Student: How does a small helical binder hold a surface where charged arginines border exposed hydrophobic side chains? That is the problem on the Corynebacterium UPF0102 protein F8390_04805.

Target: MTRHQGDAGEAMAAEYLERQGYEIVQRNCVVQVEGFRAEIDIVARDPQAQQVVFVEVKFRATEADGAGVGAITPTKLRRMRRAAGVWLSLHRPAERCSPRVDVVDVGPWGIREHLKDVW

Starting minibinder: DEEKTAQIFGDVMEEFDDIVENADSEDDEERMAEIVSNAVKEVGPMEPSLVLFLKYFLGKNLRLLRRKR

Predicted starting complex, target first:
């Protein structure tokens, strides 16, 4: 997957999330502390659930690639959880917002799957 | 101190993940609670508004731990 294909997939995911009622807070957000650096593809807010949603976007070039959740590793989930903690400490969203990690699986023809709260 | 708080949150999440990965049943939940208690003692004086997020993280990771076992 090239950088331009990844950018297009991320843009489709962001547009999809907006259509679902999410507010896009940041895209391509880098968090860093001593000994840890990670990029969060999309940070969104779900105002109905009062949640801050950290989204991993997966772009699959063909329909034959694997399933969505099966493609995200435990290691990536651990990194996403750590990144979420760092992000919250720095950005301090409104009280009563709880964190959530989602995966949005994007195929060549659009959103294939939105897996919610894969924590 | 913004940098110190961010470091504390990152370290807490890593410690939670280590506990979940090595799940050893009866002491794990107590260790998670102690990690949060220690973090609250450090963060609360600096950034009292962030203490709620540490409690949310504890709850989410306790549920993750229980599913692993």
């Amino acid at each position: 997957m090239t950088r331009h294909q990844g950018d297009a997939g991320e843009a489709m995911a962001a547009e999809y999330l907006e259509r679902q009622g999410y507010e896009i807070v940041q895209r391509n957000c880098v968090v860093q502390v001593e000994g840890f650096r990670a990029e969060i593809d999309i940070v969104a807010r779900d105002p109905q659930a009062q949640q801050v949603v950290f989204v991993e976007v997966k772009f699959r070039a063909t329909e034959a690639d694997g399933a969505g959740v099966g493609a995200i590793t435990p290691t990536k989930l651990r990194r996403m959880r750590r990144a979420a903690g760092v992000w919250l400490s720095l950005h301090r969203p409104a009280e009563r917002c709880s964190p959530r990690v989602d995966v949005v699986d994007v195929g060549p023809w659009g959103i294939r799957e939105h897996l919610k709260d894969v924590w | 101190d913004e940098e110190k708080t961010a470091q504390i949150f990152g370290d807490v999440m890593e410690e939670f993940d280590d506990i979940v990965e090595n799940a050893d049943s009866e002491d794990d939940e107590e260790r998670m609670a102690e990690i949060v208690s220690n973090a609250v003692k450090e963060v609360g004086p600096m950034e009292p508004s962030l203490v709620l997020f540490l409690k949310y993280f504890l709850g989410k990771n306790l549920r993750l731990l229980r599913r692993k076992r």

Tutor: It has to cover the nonpolar parts while leaving the charges near water or a partner. Every structure and outcome here comes from prediction, with no binding measured.

Student: The binder's F9, in helix 1, rests against the target's G85 and S89. What does F9→V do?

Tutor: The variant ranks far worse than the start and has no reliable placement. Glycine leaves a flat patch on the target helix, which a ring can probably cover better than a short valine.

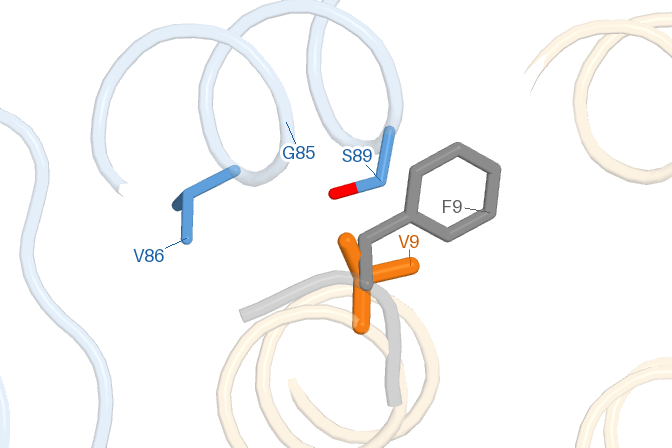
F9→V near target G85, V86 and S89, with the old side chain gray, the new one orange and target residues blue. In every panel, a dashed line is a polar contact in that particular model; some don't hold up in repeat predictions, and the text doesn't count them.

Student: What about E47→L + L50→Y + Y56→L? The binder's loop residue E47 pairs with target R92. In helix 3, L50 touches target S89 and R92, and Y56 touches C97, S98 and P99.

Tutor: It ranks far worse, with the docking uncertain. Losing the salt bridge or crowding position 50 could contribute, but the mutations cannot be separated.

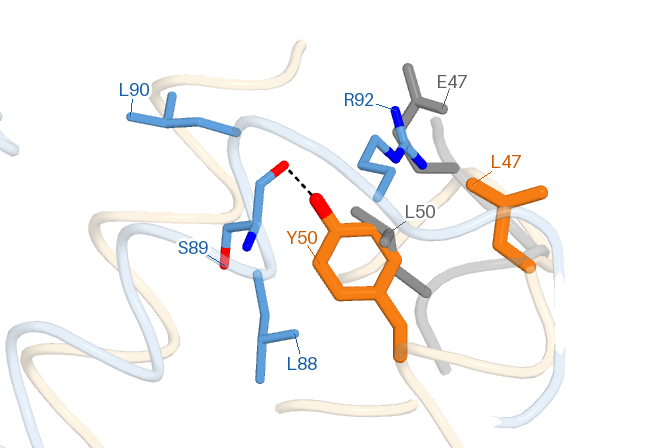
L50→Y and E47→L near target L88, S89, L90 and R92.

Student: And F9→E + E14→Y? Besides the F9 contacts, this affects the binder's E14, which forms a salt bridge with target R82.

Tutor: This also ranks far worse, and no dependable complex emerges. It puts a charge where a ring lay and removes an arginine's partner, and either might be costly.

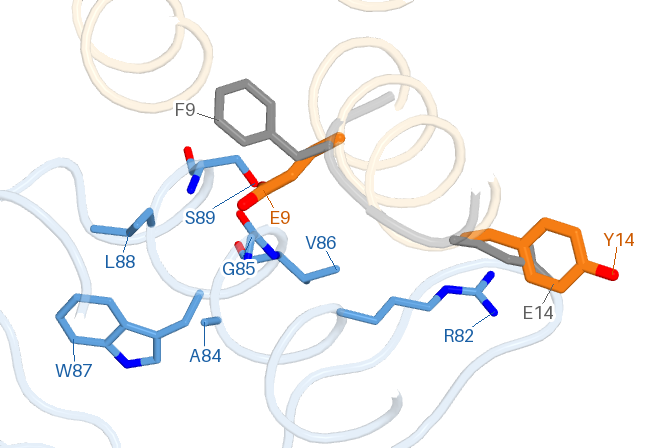
F9→E and E14→Y, overlaid on the earlier pose, near target R82, G85 and S89.

Student: The binder's D17, in helix 1, leans on target R78 and pairs with R81. How does D17→W fare?

Tutor: Far worse in rank, without a settled pose. A bulky indole probably fits poorly between arginines that a small polar group can engage.

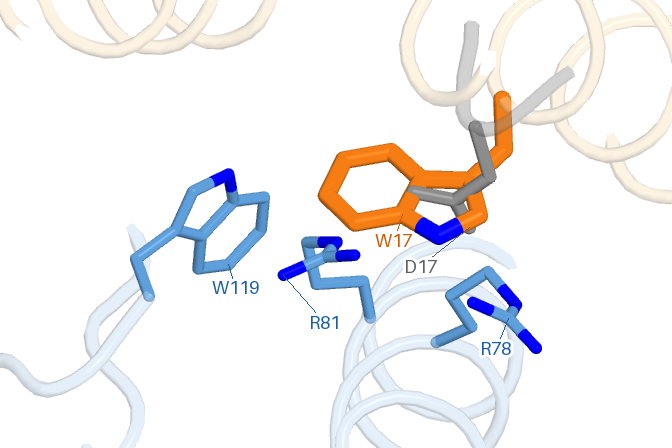
D17→W, overlaid on the earlier pose, near target R78, R81 and W119.

Student: Consider E47→A + K60→R + R67→F. Binder E47 pairs with R92, while R67 has no lasting target contact. K60, in helix 3, touches target P99 and W119, hydrogen-bonds to the P99 backbone and pairs with D117.

Tutor: The combination ranks worse, and its placement is unclear. Arginine keeps the charge but may not reproduce lysine's fit, though the other mutations could equally be responsible.

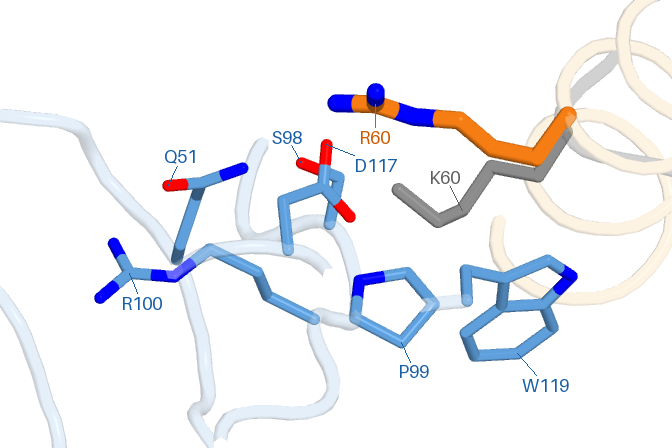
K60→R, overlaid on the earlier pose, near target P99, D117 and W119.

Student: What of G10→E + M13→Y, in helix 1? The backbone of binder G10 hydrogen-bonds to target R82, and M13 lies against R81, R82 and W119.

Tutor: That ranks far worse, with no trustworthy arrangement. Both side chains grow where the helices meet, so crowding is plausible.

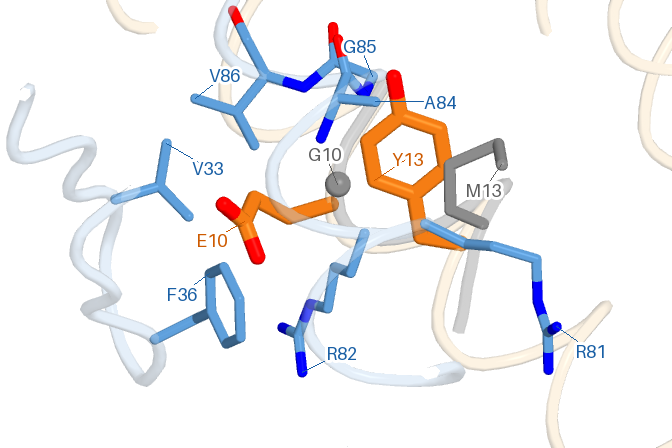
G10→E and M13→Y, overlaid on the earlier pose, near target R81, R82, G85 and V86.

Student: The binder's F53, in helix 3, contacts target L88 and P93. What happens with F53→Y?

Tutor: It ranks far better and becomes the incumbent. The ring keeps the same neighbors, and binder D11 loses its salt bridge to R82, so the contacts do not explain the gain. The added hydroxyl may suit the nearby target loop.

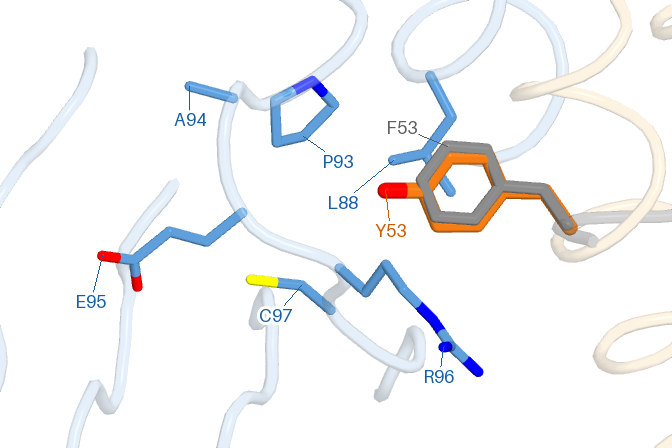
F53→Y near target L88 and the loop from P93 to C97.

Student: On that incumbent, what about T5→V + G10→S? In helix 1, T5 only grazes target S89, and G10 now just brushes R82 and V86.

Tutor: The pair ranks better, and both are kept. V5 remains marginal and binder Q7 stops resting against target E34, but S10 hydrogen-bonds to R82 through backbone and side chain. A small hydroxyl group seems to suit this tight spot, although serine's share is not isolated.

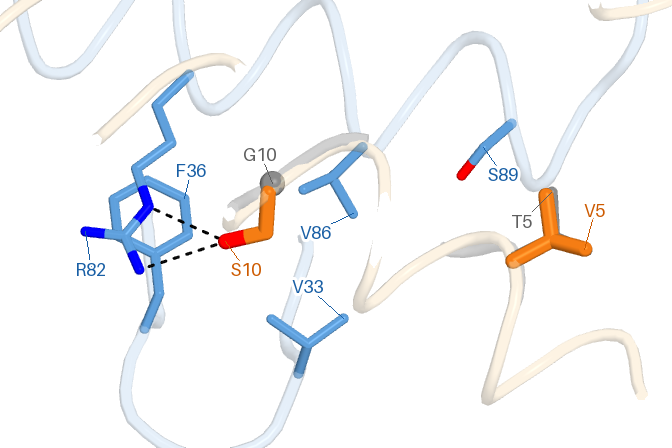
G10→S and T5→V near target R82, V86 and S89.

Student: Binder D17 still touches R78 and pairs with R81. What does D17→N do?

Tutor: The variant ranks better and takes over as incumbent. N17 stays against target R78 and hydrogen-bonds to its backbone and to R81, while binder E14 and D18 gain salt bridges to R78. Unlike aspartate, the similarly sized amide can donate a hydrogen bond, which may outweigh the lost charge.

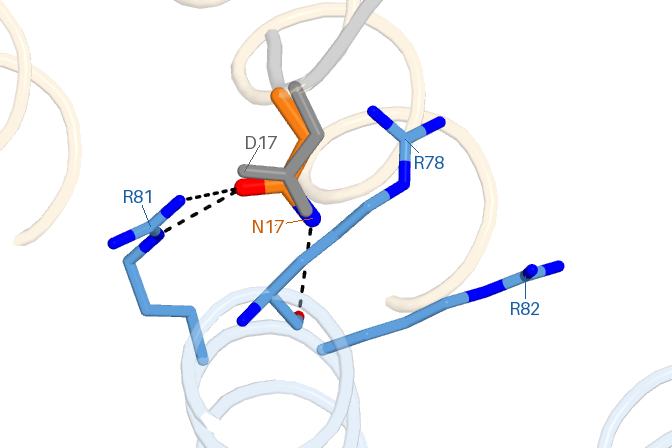
D17→N near target R78, R81 and R82.

Student: How about E47→M + S49→D + Y56→I? Binder E47 pairs with target R92, S49 in helix 3 has no stable contact, and Y56 touches S98 and P99.

Tutor: Together they rank better, so all are carried forward. M47 lies against R92, D49 takes over the salt bridge, I56 touches P99, and Y53 reaches target C97. The earlier variants that removed E47 supplied no replacement acid, which may matter, but no single mutation can be credited.

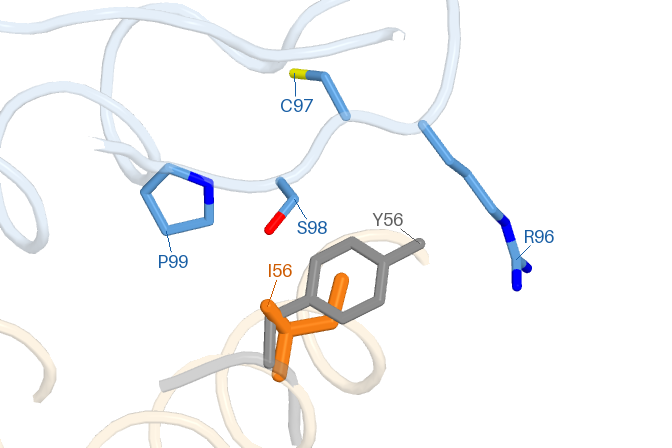
Y56→I near target R96, C97, S98 and P99.

Student: The binder's F57, in helix 3, nestles among target A84, G85, L88, P99 and W119. What about F57→W?

Tutor: Tryptophan ranks far worse than the incumbent. It keeps the other neighbors but loses W119, suggesting that the larger ring cannot sit the same way in this hollow.

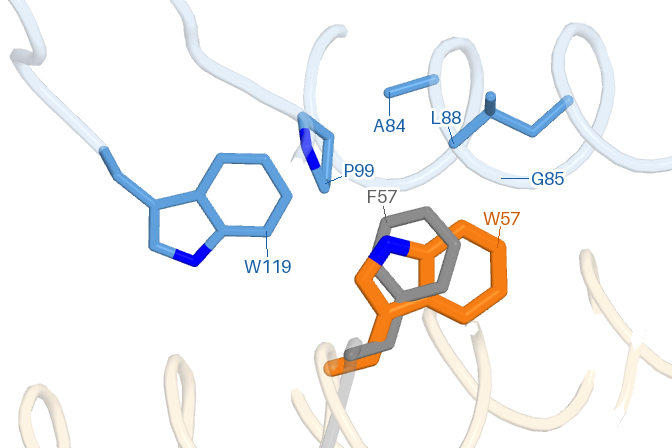
F57→W near target A84, G85, L88, P99 and W119.

Student: And F57→R, among those same neighbors?

Tutor: Arginine ranks far worse too, leaving no credible pose. It would put a charge in a mostly nonpolar hollow, so both shape and hydrophobicity appear to matter.

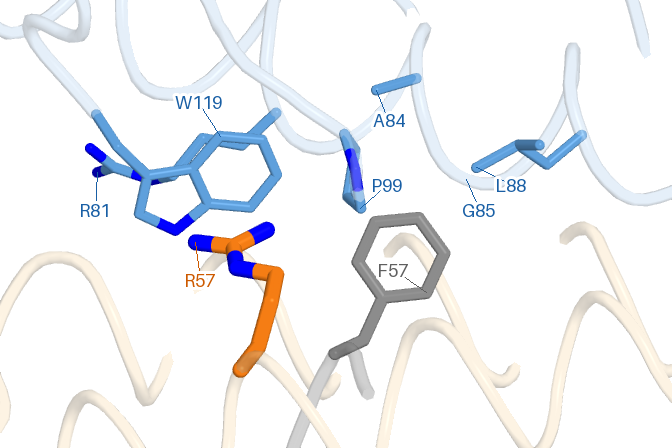
F57→R, overlaid on the earlier pose, near target R81, L88, P99 and W119.

Student: In the incumbent, Y53 touches target L88, P93 and C97 and hydrogen-bonds to the backbone of E95 and C97. How does Y53→I compare?

Tutor: It ranks worse. Isoleucine retains only L88, lacking both reach and a hydroxyl. Since phenylalanine also ranks below tyrosine, those backbone hydrogen bonds are a likely source of tyrosine's advantage.

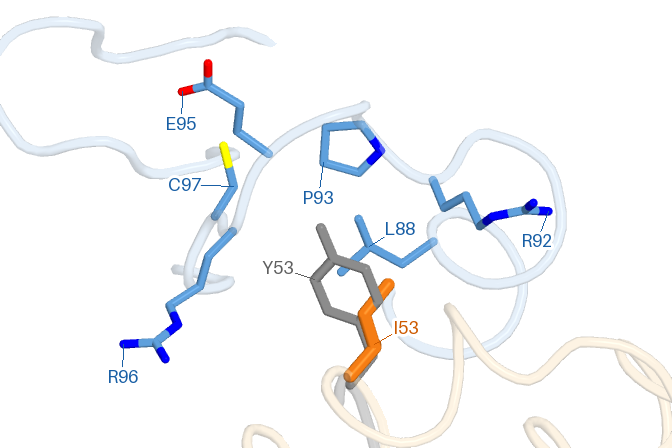
Y53→I near target L88, P93, E95 and C97.

Student: What about V5→S + L50→F + N61→E? Binder V5 skims target S89, L50 contacts S89 and R92, and N61, in helix 3, hardly reaches R81 and W119.

Tutor: The set ranks far worse. E61 gains a salt bridge to R81, and new contacts appear elsewhere, but F50 loses R92 and, like S5, only grazes S89. Binder F9 also loses S89, M13 loses W119, and E14 loses R78. A ring at position 50 may shift the interface, though neither variant with one tests it alone.

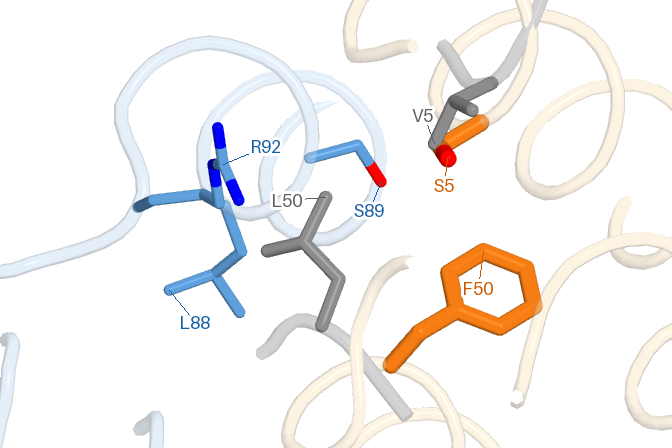
L50→F and V5→S near target L88, S89 and R92.

Student: Binder M13 still lies against target R81, R82 and W119. What does M13→F give?

Tutor: A variant that ranks worse. F13 keeps those neighbors and adds G85, and Q7 regains E34, but E14 and D18 lose their salt bridges to R78 and Y53 loses C97. The rigid ring may nudge the binder where flexible methionine adapts.

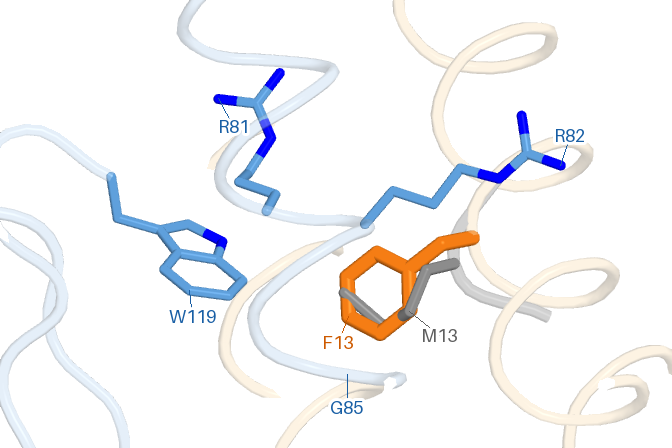
M13→F near target R81, R82, G85 and W119.

Student: And E2→W + A6→S + N17→K, in helix 1? Binder E2 brushes target L90, A6 rests on it, and N17 hydrogen-bonds to R81 and the R78 backbone.

Tutor: This ranks far worse, with its position on the target unresolved. Lysine among arginines should be repelled, and serine is a poorer partner for leucine, but the cause is not isolated.

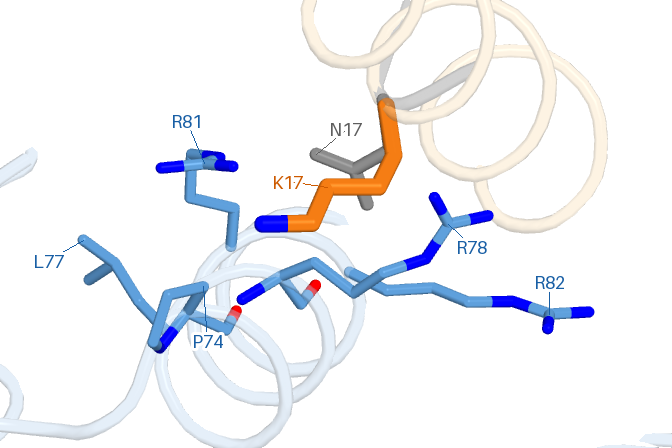
N17→K, overlaid on the earlier pose, near target R78, R81 and R82.

Student: Which design is best overall?

Tutor: The one carrying T5→V + G10→S + D17→N + E47→M + S49→D + F53→Y + Y56→I. It ranks far better than the start, and its interface is confidently predicted.

Final design: DEEKVAQIFSDVMEEFNDIVENADSEDDEERMAEIVSNAVKEVGPMMPDLVLYLKIFLGKNLRLLRRKR

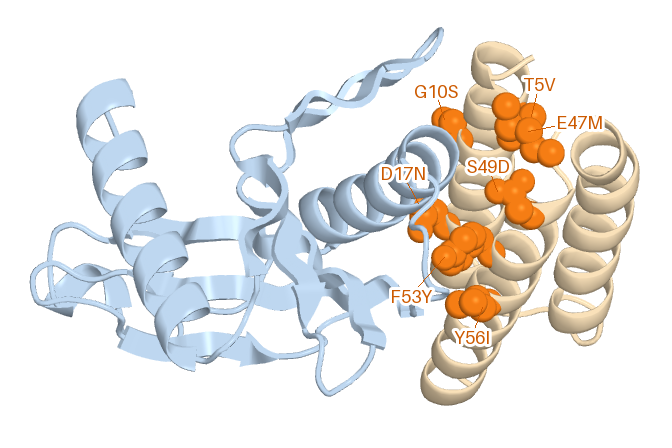
The final complex, with the target pale blue, the binder pale orange and side chains that differ from the start as orange spheres.

Student: So what does this target want from a binder?

Tutor: The predictions favor a closely fitted nonpolar center: phenylalanine at binder position 9 over target G85, phenylalanine at 57 between L88, P99 and W119, and flexible methionine at 13. Tyrosine at 53 adds a hydroxyl for the backbone of the target loop.

Around that center, they favor asparagine at 17 and acids at 14, 18 and 21 facing target R78 and R82. With less certainty, since these positions only change in combinations, they favor serine at 10, an acid at 49 with methionine at 47 for R92, leucine at 50, isoleucine at 56 and lysine at 60 for D117.

They disfavor shrinking the ring at 9 or 53, adding bulk at 13, 17 or 57, and placing charge in the nonpolar center.